Client: A glutamate on a helix of my target, a DUF3006 domain-containing protein from Clostridium, meets both a tyrosine and an arginine of my antibody Fv.

The target is: MIILNEIVKHDIFGLGIITEVQDHRITVKFEDEIEIKIFLYPEAFEKYLIAANPEIESYVLDELRIKKEQMQLELEEKERESDELKEKIEKISNVKKKRVTKSRKK

The starting antibody is: VH: EVQLVQSGRGLVRPGGSLRLSCAASGFTSNILYMSWVRQGPGMGLEWVSTIRLIGGRTYYVDSVKGRFTISRDNSKDTLFLHMTSLRAEDTAVYYCAKLPTGGRSDRDSDSWGQGTLVTVSS VL: DIVMTQSPSTLSASVGDRVTITCRASQSIYLFLAWYQQKPGKAPKLLMYKASSLHTGVPSRFSGSGSGTEFTLTISSLQTDDFATYYCQKDYFTNITFGPGTKVEIK

In silico complex, binder last:
Amino acid sequence: MIILNEIVKHDIFGLGIITEVQDHRITVKFEDEIEIKIFLYPEAFEKYLIAANPEIESYVLDELRIKKEQMQLELEEKERESDELKEKIEKISNVKKKRVTKSRKK
Amino acid sequence: EVQLVQSGRGLVRPGGSLRLSCAASGFTSNILYMSWVRQGPGMGLEWVSTIRLIGGRTYYVDSVKGRFTISRDNSKDTLFLHMTSLRAEDTAVYYCAKLPTGGRSDRDSDSWGQGTLVTVSS
Amino acid sequence: DIVMTQSPSTLSASVGDRVTITCRASQSIYLFLAWYQQKPGKAPKLLMYKASSLHTGVPSRFSGSGSGTEFTLTISSLQTDDFATYYCQKDYFTNITFGPGTKVEIK
Repeated sequence: MIILNEIVKHDIFGLGIITEVQDHRITVKFEDEIEIKIFLYPEAFEKYLIAANPEIESYVLDELRIKKEQMQLELEEKERESDELKEKIEKISNVKKKRVTKSRKK
Repeated sequence: EVQLVQSGRGLVRPGGSLRLSCAASGFTSNILYMSWVRQGPGMGLEWVSTIRLIGGRTYYVDSVKGRFTISRDNSKDTLFLHMTSLRAEDTAVYYCAKLPTGGRSDRDSDSWGQGTLVTVSS
Repeated sequence: DIVMTQSPSTLSASVGDRVTITCRASQSIYLFLAWYQQKPGKAPKLLMYKASSLHTGVPSRFSGSGSGTEFTLTISSLQTDDFATYYCQKDYFTNITFGPGTKVEIK
């Protein structure tokens, strides 16, 4: 919402205006392009888009930084969960080995 | 409360090369841009180059494109300006700077290094 | 690129005078203009950002106005500490452009 109608610049497509904003996507109409272009938000601002308005640039880059931090925390949590699952599988495998051994003694 | 301390060589012949460095302390996660600004003898301020810390995009004034490279050390809070093919008109005091972006109150401060005189002379 | 100009280039004034410095942009930069003060041998210091917002610690005798292509910096009652060179600076897109400067000298 705050970024709607803001001017952006793309290295290839030149100057454009943000015409739609969705949760994860923005639509940009560029001056020299017949087709509208759709970009991931805020990710596209890392390497492809720059906002003309410095307040908007700061806002978008803050959102990008926060999203990257959240993604890093989620990755670390998933790695921890994977390690815990590996430990559980290893324990179950050891129990199955003990049960097979007892069955043979009988 | 970013503090910028500059170092680098000051005297070089035309066509020579020089690397300026700028160590930042108190670097915060909300710094978005770092810049080099120069000032020739008796002249005004001239922006030279900017690096956008997220993504690493770099920008240059036309007169230095292809000759100067702005970069940062990934493992340290150090900004560099690598200058090649130096000309007499590049003689200036070079400042590294963190300049305000966007006018948000938490980003309305500036920080400047102390300046490094670069003299390009036969 | 957007060209920045300033007027006057040099201004002579006495303590207590009202001083006005003008900055013009070749294209609209909306409100995205900053003002800096620089004294000889020192790095510049931020005075104002977003055309009219005072930087922390800047005396209230400094004020700014304007939008689009024309901006002014006003010192309502000049003090001895205010004799310096003043630069406007475009903060619109990532390209930073400074005006040529206005030197305020003692009359």

Consultant: That is E57. Numbering runs sequentially along each chain, and residues without a heavy-chain or light-chain label are the target's. Every structure and binding outcome here is computed, and none is measured.

Client: Heavy-chain R52 pairs with E57, touches L61 and hydrogen-bonds to the F45 and L49 backbone. Heavy-chain R107 pairs with D62, near R65. How does binding shift with heavy-chain R52L and R107Y together?

Consultant: Predicted binding shifts sharply downward, with no reliable pose. Losing both salt bridges may be responsible, but the replacements cannot be judged separately.

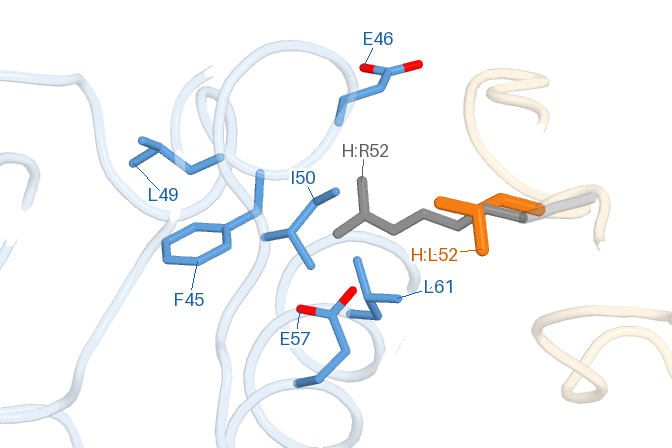
Heavy-chain R52L overlaid on the earlier pose near F45, L49 and E57, with the old side chain gray, the new orange and target residues blue. Each close-up shows one of several predicted models, with close polar atoms joined by dashes; the text goes by what most predictions agree on, which may be fewer bonds.

Client: Light-chain Y30, in CDR-L1, grazes I7. Is Y30F an improvement?

Consultant: No, predicted binding is about the same, so the starting design stays. The phenylalanine rests against I7, and the hydroxyl seems to matter little.

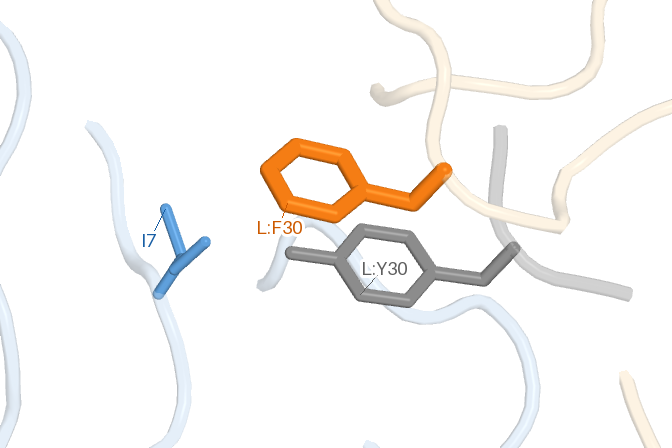
Light-chain Y30F beside I7.

Client: Light-chain F32 lies against N53, P54 and E55. Could F32L cost some grip?

Consultant: Yes, the predicted grip loosens greatly. No dependable pose emerges; perhaps leucine cannot substitute for the broad ring at the start of this helix.

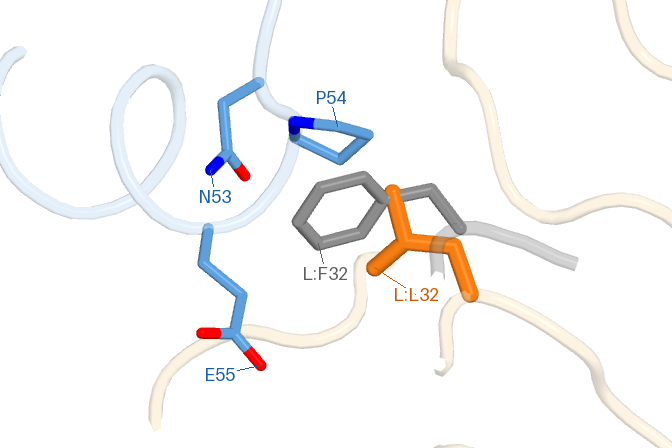
Light-chain F32L with N53, P54 and E55.

Client: Heavy-chain L32, in CDR-H1, touches S58 and L61, while heavy-chain D110 has no steady contact. Which way does binding move with heavy-chain L32Y and D110E?

Consultant: Upward in the prediction, making this mutant the best design so far. The tyrosine lies against L61, D62 and R65, hydrogen-bonding to the latter two. The glutamate makes no lasting contact, and heavy-chain T101 gains contact with P54. A ring with a polar tip plausibly suits this partly charged helix, though neither replacement is tested alone.

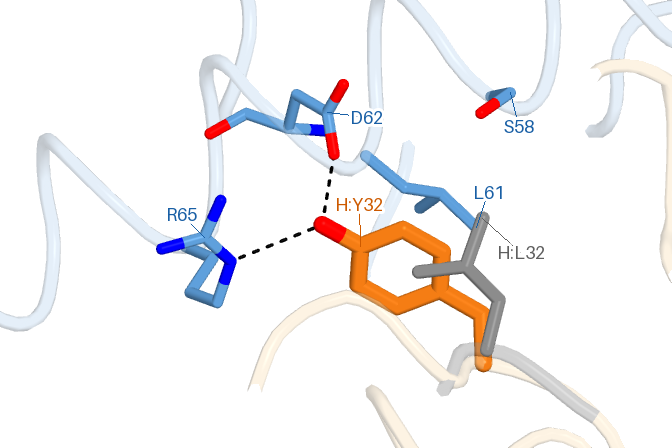
Heavy-chain L32Y with S58, L61, D62 and R65.

Client: Heavy-chain G55, in CDR-H2, just brushes E46. Does adding G55N improve binding?

Consultant: Yes, a predicted improvement, and it is carried forward. Asparagine nestles against E46 and hydrogen-bonds to its backbone, probably anchoring the loop through an amide that glycine lacks. Heavy-chain T101 also picks up a hydrogen bond to S58.

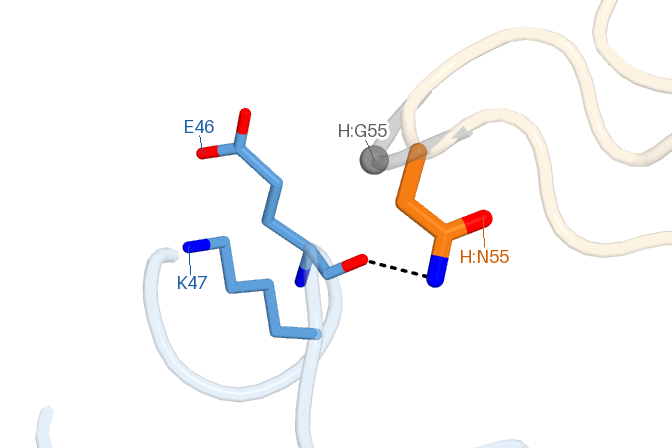
Heavy-chain G55N beside E46 and K47.

Client: Heavy-chain R57 pairs with D11 and hydrogen-bonds to the K47 backbone, while heavy-chain R107 pairs with D62. Could heavy-chain R57K with R107D weaken the hold?

Consultant: Yes, the modelled hold weakens severely, leaving no trustworthy pose. Lysine may not reproduce arginine's hydrogen bonds, and aspartate may repel D62. Either could be responsible.

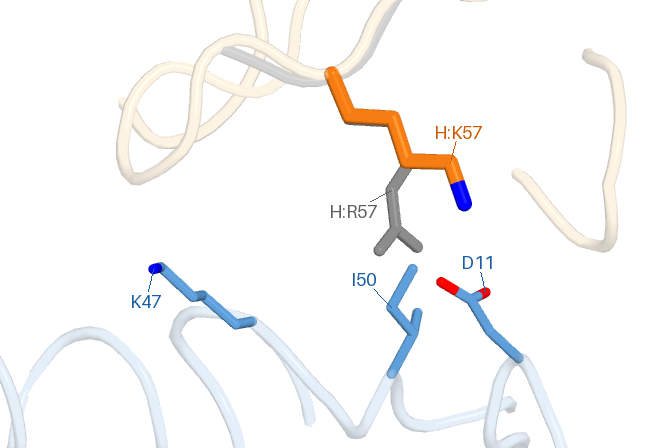
Heavy-chain R57K overlaid on the earlier pose near D11, K47 and I50.

Client: Heavy-chain D106, in CDR-H3, has no stable target contact. How does binding shift, if at all, with D106G?

Consultant: It is predicted to shift upward, and this mutant becomes the best design so far. Glycine makes no stable contact either, and heavy-chain S29 loses a backbone hydrogen bond to R65, so contacts do not explain the gain. Extra flexibility, or less negative charge near an acidic helix, might help.

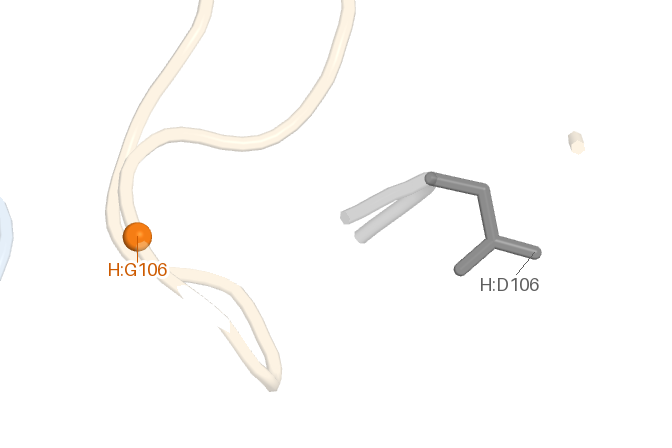
Heavy-chain D106G, with the earlier binder overlaid on the new pose.

Client: Heavy-chain R104 pairs with D62 in the starting design but now has no steady partner. Is R104P an improvement?

Consultant: No, a predicted regression. Proline finds no partner either, and light-chain F93 loses contact with I7. Proline might constrain CDR-H3 unfavorably, or the positive charge might help from a distance.

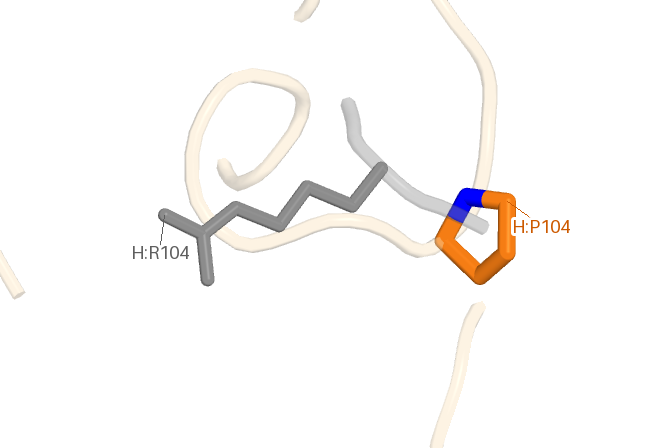
Heavy-chain R104P, with the earlier binder overlaid on the new pose.

Client: Light-chain F93, in CDR-L3, sits among I7, V8, K9, L15, I50, A51 and A52, sharing a backbone hydrogen bond with A52. Could F93V cost some grip?

Consultant: Yes, the computed grip loosens. Valine touches only P54, while light-chain D91 loses P54 and light-chain Y92 loses A52. Valine is probably too small to fill this largely hydrophobic pocket.

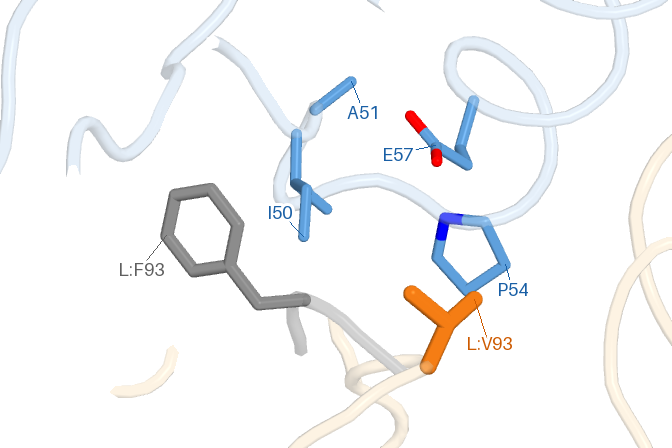
Heavy and light chains of the earlier binder overlaid on the new pose, showing light-chain F93V near I50, A51, P54 and E57.

Client: Heavy-chain L99 makes no lasting contact with the target. Does L99F shift binding?

Consultant: Predicted binding hardly shifts, so leucine stays. Phenylalanine does not engage the target either, which likely explains the indifference.

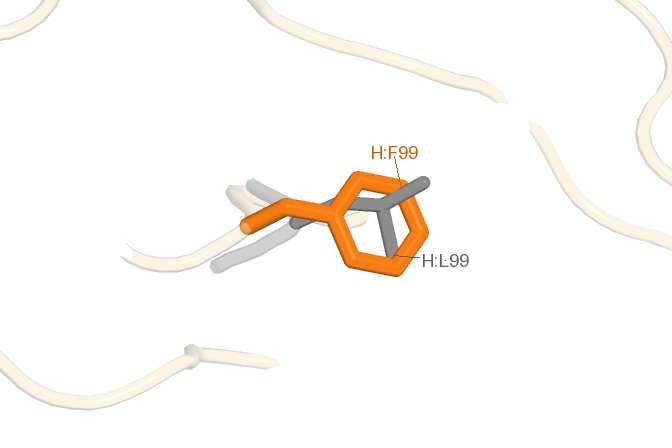
Close-up of heavy-chain L99F.

Client: Heavy-chain Y33 leans on E57 and hydrogen-bonds to it. Does Y33K represent an improvement?

Consultant: No, a large predicted regression. The antibody sits differently, and lysine has no steady contact. An opposite charge apparently cannot replace the fit of the ring and hydroxyl against E57.

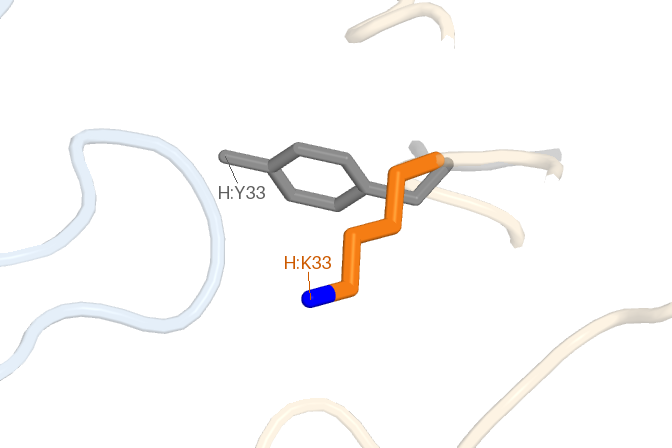
Heavy-chain Y33K, with the earlier binder overlaid on the new pose.

Client: Returning to light-chain F93, in its pocket by L15 and I50, could F93G loosen the grip?

Consultant: Yes, the predicted grip loosens greatly. Glycine keeps the backbone hydrogen bond with A52 but none of the packing, suggesting that this bond alone is insufficient.

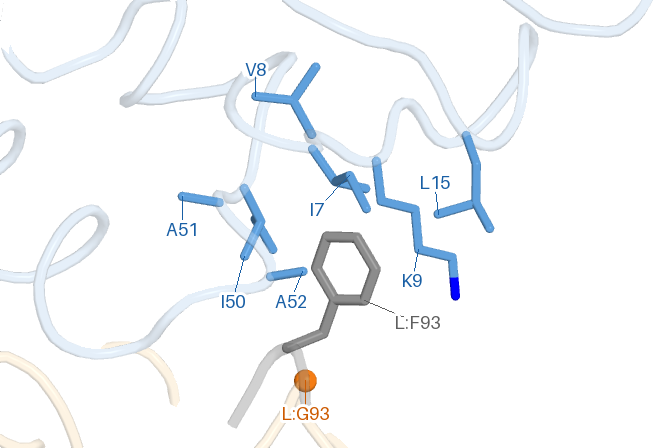
Light-chain F93G with I7, V8, K9, L15, I50, A51 and A52.

Client: That same ring also touches K9. How does binding shift with light-chain F93D?

Consultant: Steeply downward, by prediction. The pose changes, and aspartate holds on to nothing. Burying a charge among hydrophobic side chains is probably costly, even with K9 nearby.

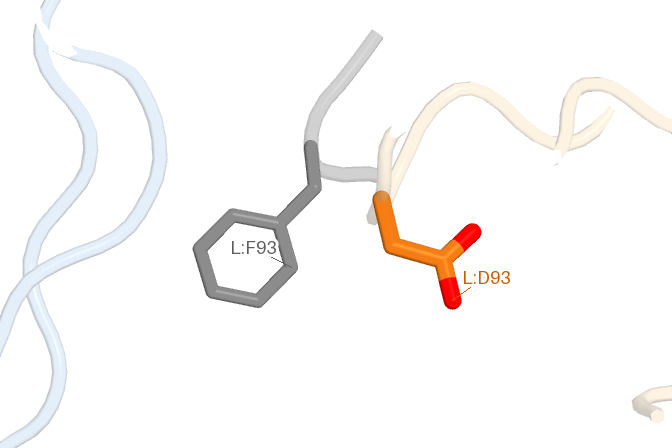
Light-chain F93D, with the earlier binder overlaid on the new pose.

Client: Heavy-chain R52 now pairs with E57, touches I50 and hydrogen-bonds to the F45 and E46 backbone. Is R52P an improvement?

Consultant: No, a severe computed regression, with no reliable pose. Proline offers neither the charge nor the hydrogen-bond donors, and it may also distort CDR-H2.

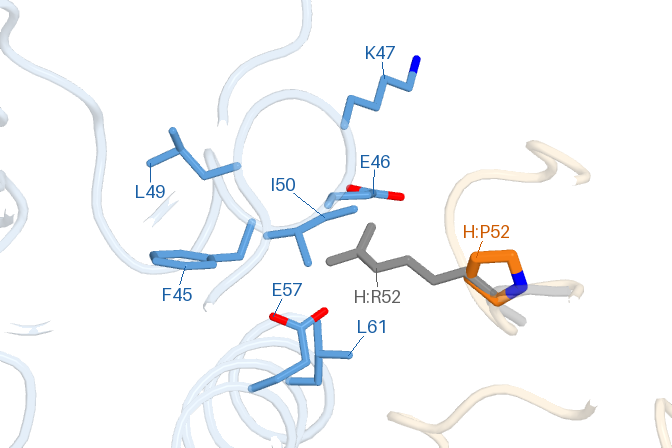
Heavy-chain R52P overlaid on the earlier pose near F45, E46, I50 and E57.

Client: In the best design so far, light-chain Y30 rests on I7 and light-chain F32 on N53. Could combining light-chain Y30F and F32L cost some grip?

Consultant: Yes, the modelled grip loosens. The new phenylalanine keeps I7, and leucine touches A52, N53 and P54, so these contacts do not explain the decline. The earlier single mutants point to leucine as the likelier cause.

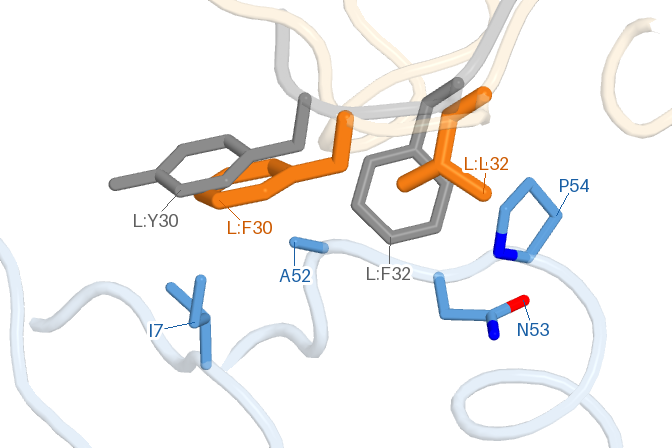
Light-chain Y30F and F32L with I7, A52, N53 and P54.

Client: Which design comes out best overall?

Consultant: The one carrying heavy-chain L32Y, G55N, D106G and D110E. It is predicted to bind far better than the start, with moderate confidence in its interface.

Its sequence is: VH: EVQLVQSGRGLVRPGGSLRLSCAASGFTSNIYYMSWVRQGPGMGLEWVSTIRLINGRTYYVDSVKGRFTISRDNSKDTLFLHMTSLRAEDTAVYYCAKLPTGGRSGRDSESWGQGTLVTVSS VL: DIVMTQSPSTLSASVGDRVTITCRASQSIYLFLAWYQQKPGKAPKLLMYKASSLHTGVPSRFSGSGSGTEFTLTISSLQTDDFATYYCQKDYFTNITFGPGTKVEIK

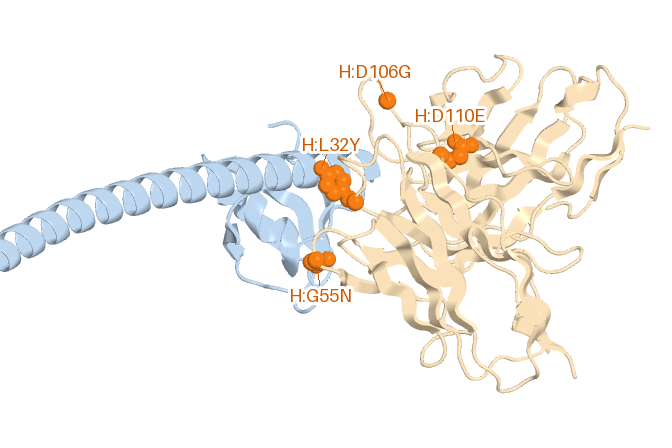
The whole final complex, with the target pale blue, the binder pale orange and side chains that differ from the start as orange spheres.

Client: What does this target want from a binder?

Consultant: The predictions favor a large hydrophobic ring at light-chain 93, filling the pocket around L15 and I50, and phenylalanine over leucine at light-chain 32. Around E57, they favor heavy-chain Y33 and R52, with the arginine also reaching the target's backbone. Heavy-chain N55 adds a hydrogen bond at E46. Heavy-chain Y32 beside D62 and R65 looks useful, as do heavy-chain R57 and R107, which finish paired with D11 and E55, although the evidence for these three comes from double mutants.

Away from direct contact, the predictions favor glycine at heavy-chain 106 and disfavor proline at heavy-chain 104. Above all, they argue against shrinking the central aromatic side chains, swapping them for charged ones, or removing the arginine that meets E57.